A binder for this site has to cover exposed hydrophobic side chains on several helices and a loop while accommodating the polar and charged groups among them. The target is a macrophage infectivity potentiator-related protein from Pseudomonadota, possibly a single domain of it.

Target sequence: MAESPELLAGCSALWALFSKSTLKPHEQQVVYLTSNFENDCDYCMAGHTTLAKMIKMDAGVNTAHLAGTSLPDTGLEALHRFTTLVVQERGFVLNAEVETFLAAGYTLQNVLEVMLGVAAKVMSNYTNYICVSHIRSASSSRPPSLFRGL

The starting binder is a 94-residue helical miniprotein: DDELVKKIIKKMIKQIKKALKKLDKEEKKDDDDDDDDDDKKAIKKLKKVAKKMLKELKDILKNNSPSVYQRAAFDALENDQIIMEAVNVFLENN

The two are predicted to dock like this:
Amino acid sequence: MAESPELLAGCSALWALFSKSTLKPHEQQVVYLTSNFENDCDYCMAGHTTLAKMIKMDAGVNTAHLAGTSLPDTGLEALHRFTTLVVQERGFVLNAEVETFLAAGYTLQNVLEVMLGVAAKVMSNYTNYICVSHIRSASSSRPPSLFRGL
Amino acid sequence: DDELVKKIIKKMIKQIKKALKKLDKEEKKDDDDDDDDDDKKAIKKLKKVAKKMLKELKDILKNNSPSVYQRAAFDALENDQIIMEAVNVFLENN
């Protein structure tokens, strides 16, 4: 919330730390977009969609994230599935699912890094929802004004 | 607490300036390659959004009452991260 400098600082710190993860930038994006979808953050998805078109990101990946369906690349899908389970099950992921994620070529460090990214998105997605409700704006699905005219 | 919010805004300004420098370097690398025309269009668009964000961050720093200031800072953080994610993905592919 805007009235909490500590929340703002926490969000900023987690995003900075996650950006330094051993996950590649496009893998970090899978964690973020999966979290946005699972947390029903229309604002975050609208902003991403606008920039994805602008820089011609993979349309199949973008469509899959918007629809909540399997990603075209099997390695990215393993990350997408693992992140989905972390969010849906609130961390209670079965050992077999962790093993499947590792077998796809990810590391134990990546498991912990997904936790970091999910935590960062809880702060931003939950705060965004509460702030929209408090402002009485129902137009949360519109792209941010910053991105319009592109 | 007001100083903490200003510190975070200044950090976002630094991040955006660094991203603009990286985009400038990328734009200069491939002036001779016709296949890079789409990349140059993407760079121009990313720079435009980044410069607009930079202006908004500087405006927040200059002018706002404490309550408007902190709310604007949180909205700016969301937009900054969306922009930085797009820039980082673009640069990974180039």

Every structure and binding outcome here comes from computation, not experiment. Mutations are always in the binder, and each trial is compared with the template, the best design so far.

## Trial 1

Adding L4M/V5Q/S67D/I83P should make binding much weaker. In the template, binder Leu4 and Val5 cover target Pro5, and binder Ile83 rests on target Phe147. The variant has no reliable pose. Proline probably disturbs helix 3, and glutamine puts a polar group on a nonpolar patch.

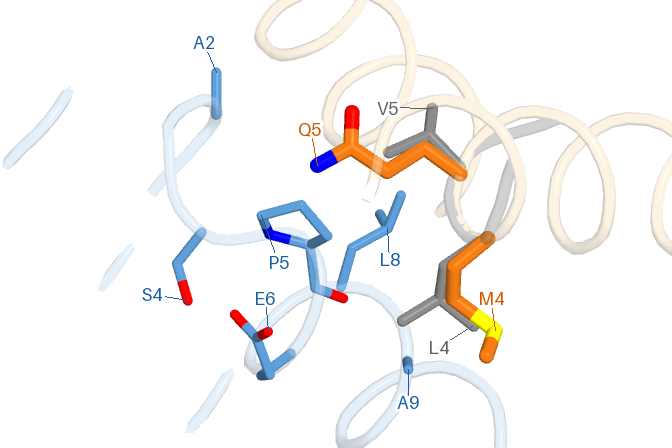
L4M and V5Q overlaid on the template's pose near target Pro5, Leu8 and Ala9, with old side chains gray, new ones orange and target residues blue. In every panel, a dashed line is a polar contact in that particular model; some don't hold up in repeat predictions, and the text doesn't count them.

## Trial 2

D1Q/I8P/D38A/E92K appears highly detrimental to predicted binding. Binder Ile8 normally meets target Leu8 and Ala9, while binder Asp38 pairs with target Lys56 and binder Glu92 hydrogen-bonds to target His26. No dependable placement emerges, perhaps because proline strains helix 1 while both polar partnerships are altered.

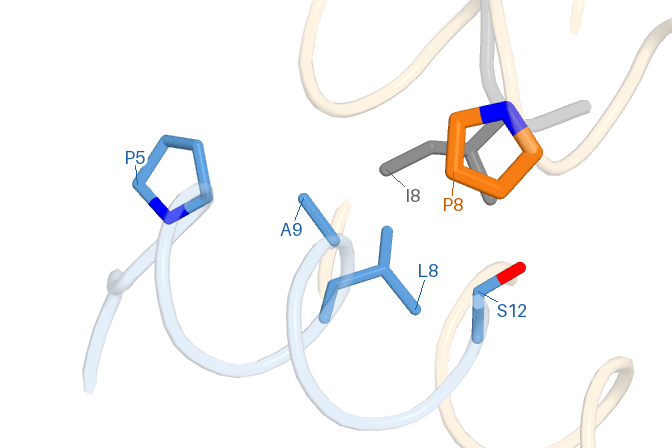
I8P beside target Pro5, Leu8, Ala9 and Ser12.

## Trial 3

The L46M/L77K/E78V/I82Q binder is predicted to bind far more weakly than the template. Binder Leu77 lies against target Leu8, Cys11 and Ser12, and binder Ile82 against target Gly47, Leu51 and Phe147. Burying a charge and an amide there is probably costly, though the new pose is too uncertain to tell.

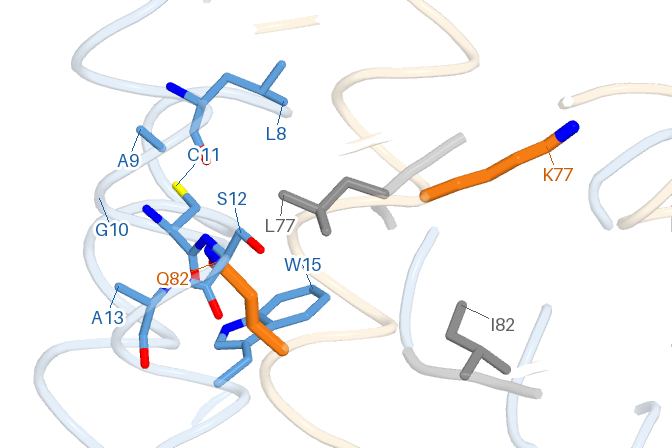
I82Q and L77K overlaid on the template's pose, with target Leu8, Cys11, Ser12 and Trp15.

## Trial 4

With I8Y/R71V/I83L/V89H, binding is expected to fall sharply. Binder Val89 sits among target Pro25, Gln29 and Met57 in the template. Rings at binder positions 8 and 89 may be too bulky for places held by branched aliphatic groups, but no trustworthy pose is available to check this.

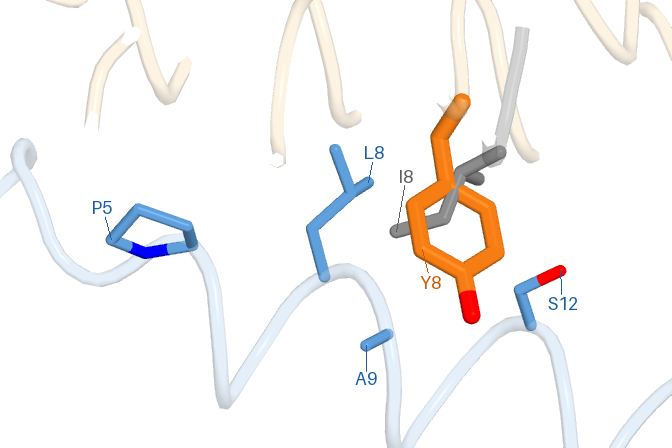
I8Y beside target Pro5, Leu8, Ala9 and Ser12.

## Trial 5

Introducing V5F/Q81M/I83V/V89Y should weaken binding greatly. Binder Phe5 extends to target Glu3 and Ser4, and binder Met81 adds target Tyr32. However, the shorter Val83 only grazes target Phe147, and Tyr89 trades target Pro25 and Gln29 for His26 and Ile55. Those losses may outweigh the added surface.

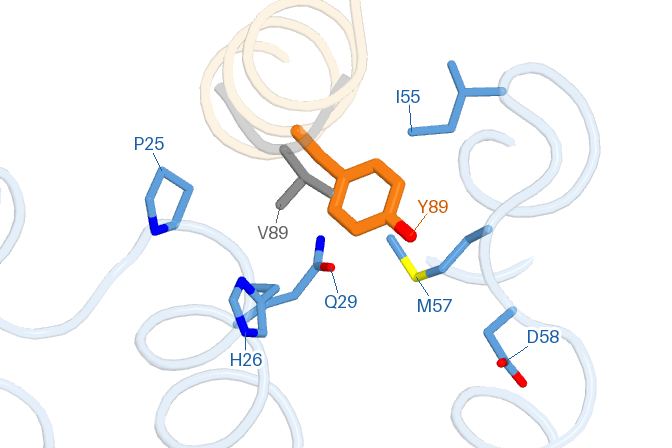
V89Y among target Pro25, His26, Gln29, Ile55 and Met57.

## Trial 6

S67M/Q70D/L77M/I82L looks very damaging to computed binding. Binder Gln70, which touches target Ala2 and Pro5, becomes a shorter, charged residue, while positions 77 and 82 stay hydrophobic but change shape. The variant cannot be placed reliably, so the cause remains open.

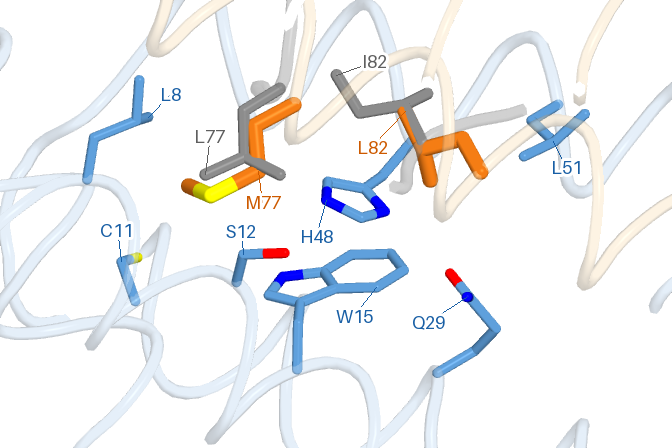
I82L and L77M with target Leu8, Cys11, Ser12, Trp15, His48 and Leu51.

## Trial 7

The K48H/V49S/Q81F/E92D variant is modelled as binding much more weakly. Binder Val49 covers target Phe147 and Leu150, which serine would do poorly, and binder Asp92 may be too short to reach target His26. Both explanations are inferences, since the pose is unresolved.

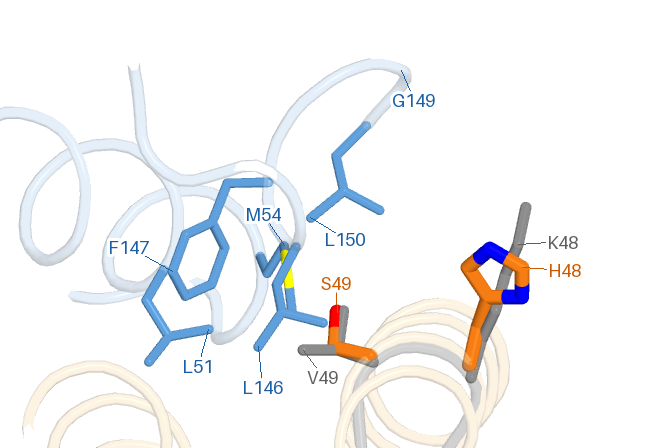
V49S and K48H near target Leu146, Phe147, Gly149 and Leu150.

## Trial 8

Once D38L/L46T/E78Q/I82L is in place, binding is expected to decrease steeply. Binder Leu46 normally lies on target Met54 and Ile55, and threonine offers them less nonpolar surface. Binder positions 38 and 78 also lose their negative charges. No credible pose is found to separate these effects.

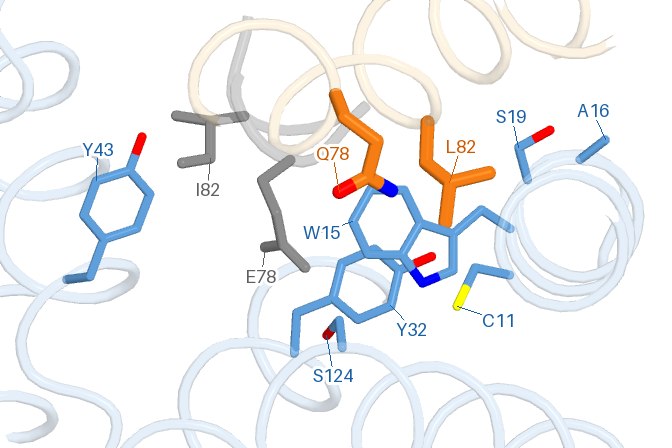
E78Q and I82L overlaid on the template's pose, with target Trp15, Tyr32, Tyr43 and Ser124.

## Trial 9

Adding A42I/L77M/E78T/N79G should make binding far weaker. Binder Asn79 hydrogen-bonds to target Tyr43 and touches Leu146 and Phe147. Glycine removes that side chain and may loosen the helix, while isoleucine at binder position 42 could crowd target Ile55. The variant's placement is uncertain.

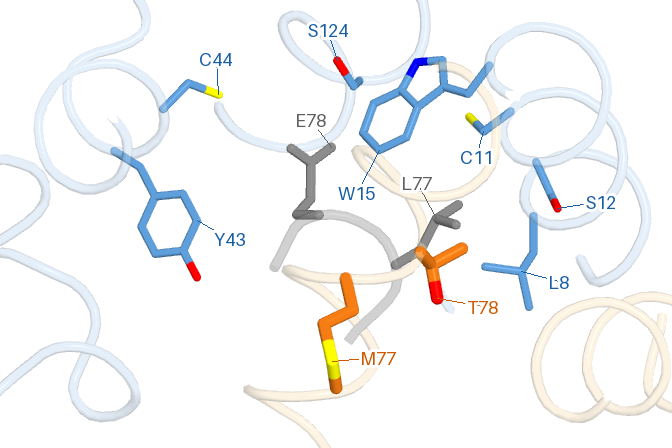
L77M and E78T overlaid on the template's pose near target Cys11, Trp15, Tyr43 and Cys44.

## Trial 10

D1H/A42Q/K52Y/E78V appears strongly unfavorable for predicted binding. Binder His1 and Gln42 keep their predecessors' partners, and Val78 settles against target Tyr43. Binder Tyr52 still touches target Leu146 but loses lysine's hydrogen bonds to the backbone of Ser145 and Leu146, and binder Met53 leaves Leu146. A weaker hold on this loop plausibly contributes.

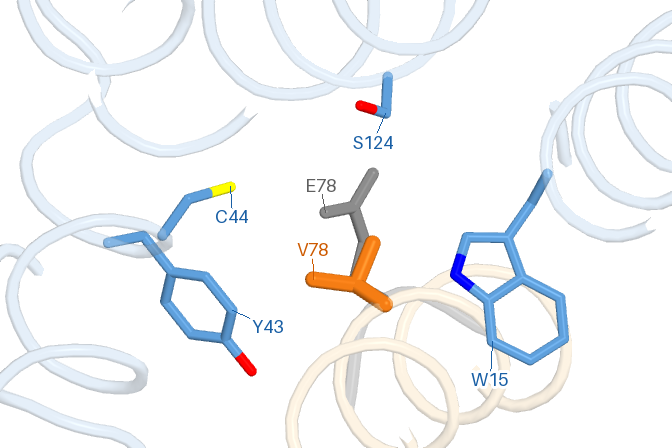
E78V beside target Trp15, Tyr43, Cys44 and Ser124.

## Trial 11

The V5T/D38N/A73V/E92Q binder is computed to bind far more weakly than the template. Binder Gln92 preserves the hydrogen bonds to target His26, and Val73 gains contact with target Leu8. Binder Thr5, however, draws back from target Pro5 and Leu8, Asn38 cannot form the salt bridge to target Lys56, and Ala42 leaves target Ile55. These modest changes only partly explain so large a drop.

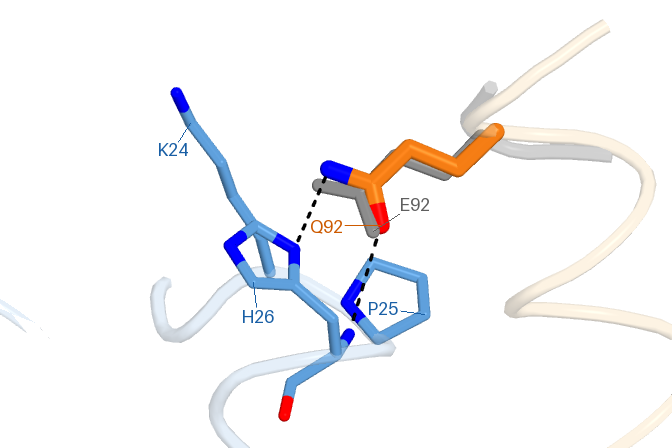
E92Q beside target Lys24, Pro25 and His26.

## Trial 12

With K45Y/R71K/E78D/I83M, binding is expected to decline greatly. In the template, binder Lys45 touches target Met54 and Ile83 touches target Phe147, while binder Arg71 and Glu78 make only glancing contact. The variant lacks a dependable pose, and the old contacts do not identify a cause.

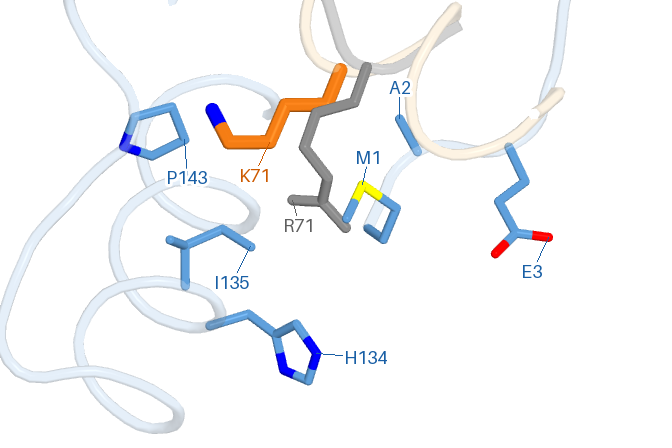
R71K near target Met1, Ala2, Glu3 and Ile135.

## Trial 13

Introducing M53P/F74Y/L77G/E92R should reduce binding severely. Binder Phe74 and Leu77 jointly cover target Leu8, with Phe74 also reaching target Thr127. Glycine strips away part of that cover, tyrosine adds a hydroxyl to it, and proline probably disrupts helix 2. No reliable arrangement is predicted.

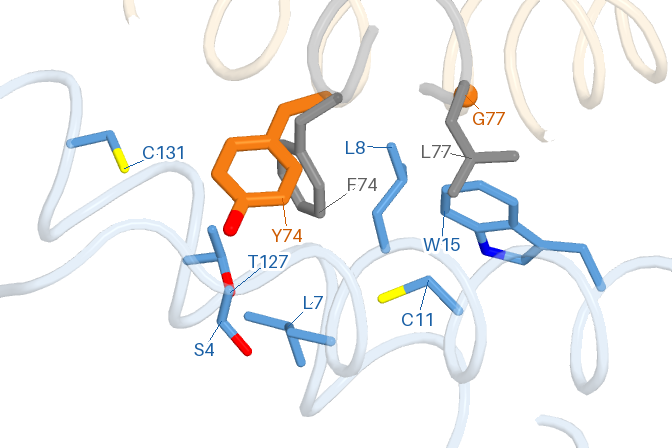
F74Y and L77G with target Leu7, Leu8, Cys11 and Thr127.

## Trial 14

D38Y/K41D/N79Y/E85V appears beneficial to predicted binding. Binder Glu85 touched only target Tyr32, whereas Val85 nestles among target Trp15, Gln29, Tyr32 and His48, suggesting that this ring-lined hollow suits a compact nonpolar group. Binder Tyr79 keeps the hydrogen bond to target Tyr43 and exchanges Phe147 for Pro144.

Binder Tyr38 replaces the salt bridge with hydrogen bonds to the backbone of target Ile55 and Lys56, and Asp41 makes no steady contact. No mutation can be credited alone, and all four carry forward into the new template.

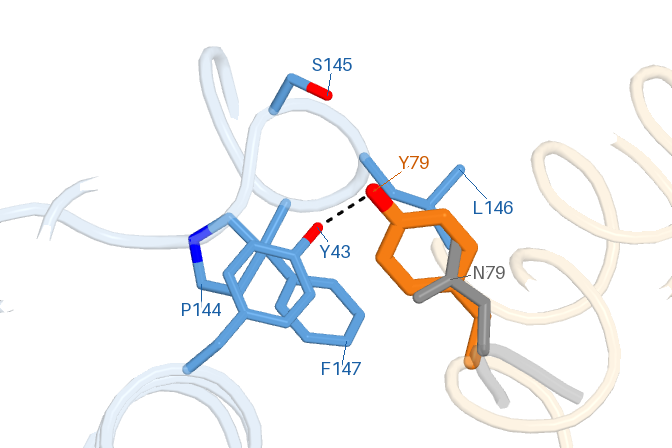
N79Y beside target Tyr43, Pro144, Leu146 and Phe147.

## Trial 15

The Y38D/S67R/Y79K/I82M binder is predicted to bind more strongly than the template. Binder Met82 keeps isoleucine's contacts with target Gly47, His48 and Phe147, extends to Tyr43, Cys44 and Pro144, and hydrogen-bonds to His48 through its backbone. An unbranched chain may reach farther into this groove than isoleucine or leucine.

Binder Lys79 stays on target Pro144 and Leu146, while the hydrogen bond to target Tyr43 passes to binder Asp75. Binder Asp38 restores the salt bridge to target Lys56, and Arg67 only brushes target Glu3. The gain belongs to the set, which becomes the template.

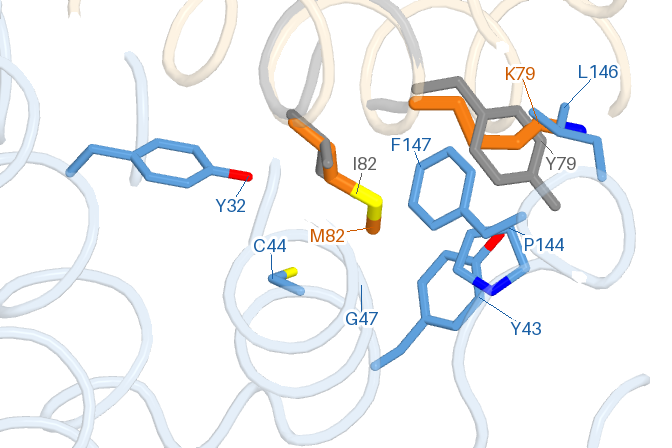
I82M and Y79K among target Tyr43, Cys44, Gly47, Pro144, Leu146 and Phe147.

## Trial 16

Once K48H/R67I/A73V/Q81N is added, binding is expected to decrease. The shorter binder Asn81 keeps target Trp15 but loses Tyr32 and the hydrogen bond to Lys121. Binder His48 loses the hydrogen bond to the backbone of target Gly149, and binder Asp38 its salt bridge. Ile67 and Val73 add no new partners, so lost polar contacts are a likely explanation.

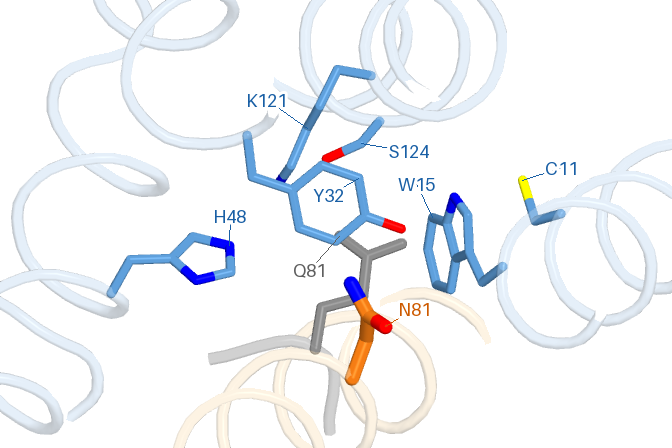
Q81N near target Trp15, Tyr32, His48 and Lys121.

## The resulting design

The best design is the trial 15 variant, carrying K41D/S67R/N79K/I82M/E85V relative to the start. Its modelled interface is confident, and its predicted binding is far better than the starting binder's.

Its sequence is: DDELVKKIIKKMIKQIKKALKKLDKEEKKDDDDDDDDDDKDAIKKLKKVAKKMLKELKDILKNNSPRVYQRAAFDALEKDQMIMVAVNVFLENN

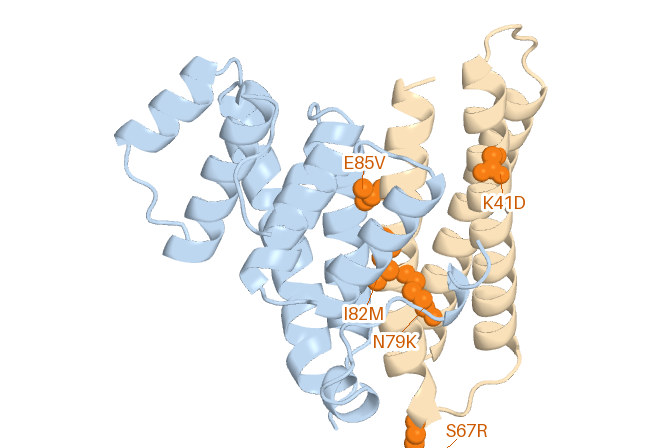
The whole final complex, with the target pale blue, the binder pale orange and side chains that differ from the start as orange spheres.

## What the target wants

The predictions favor a largely nonpolar face on binder helix 3, although grouped mutations leave each position's share uncertain. Binder Phe74 and Leu77 cover target Leu8, flexible Met82 fills the groove beside target Tyr43 and His48, Ile83 meets target Phe147, and compact Val85 and Val89 flank target Gln29. Aliphatic residues at binder positions 4, 5 and 8 cover target Pro5, Leu8 and Ala9, while those at 42, 46 and 49 cover target Leu51, Ile55, Phe147 and Leu150.

The favored polar pairings join binder Asp38 to target Lys56, binder Asp75 to target Tyr43, binder Glu78 and Gln81 to target Lys121, and binder Glu92 to target His26. Binder lysines 45, 48 and 52 reach target backbone groups. Position 79 accepts tyrosine or lysine, and position 38 also accepts tyrosine.

The predictions argue against proline or glycine within the helices, polar replacements at binder positions 5, 49, 77 and 82, and rings at 8 and 89. Conservative swaps also deserve caution: every variant that changed binder Leu77, Glu78, Ile83 or Glu92 is predicted to bind much more weakly, though always alongside other mutations.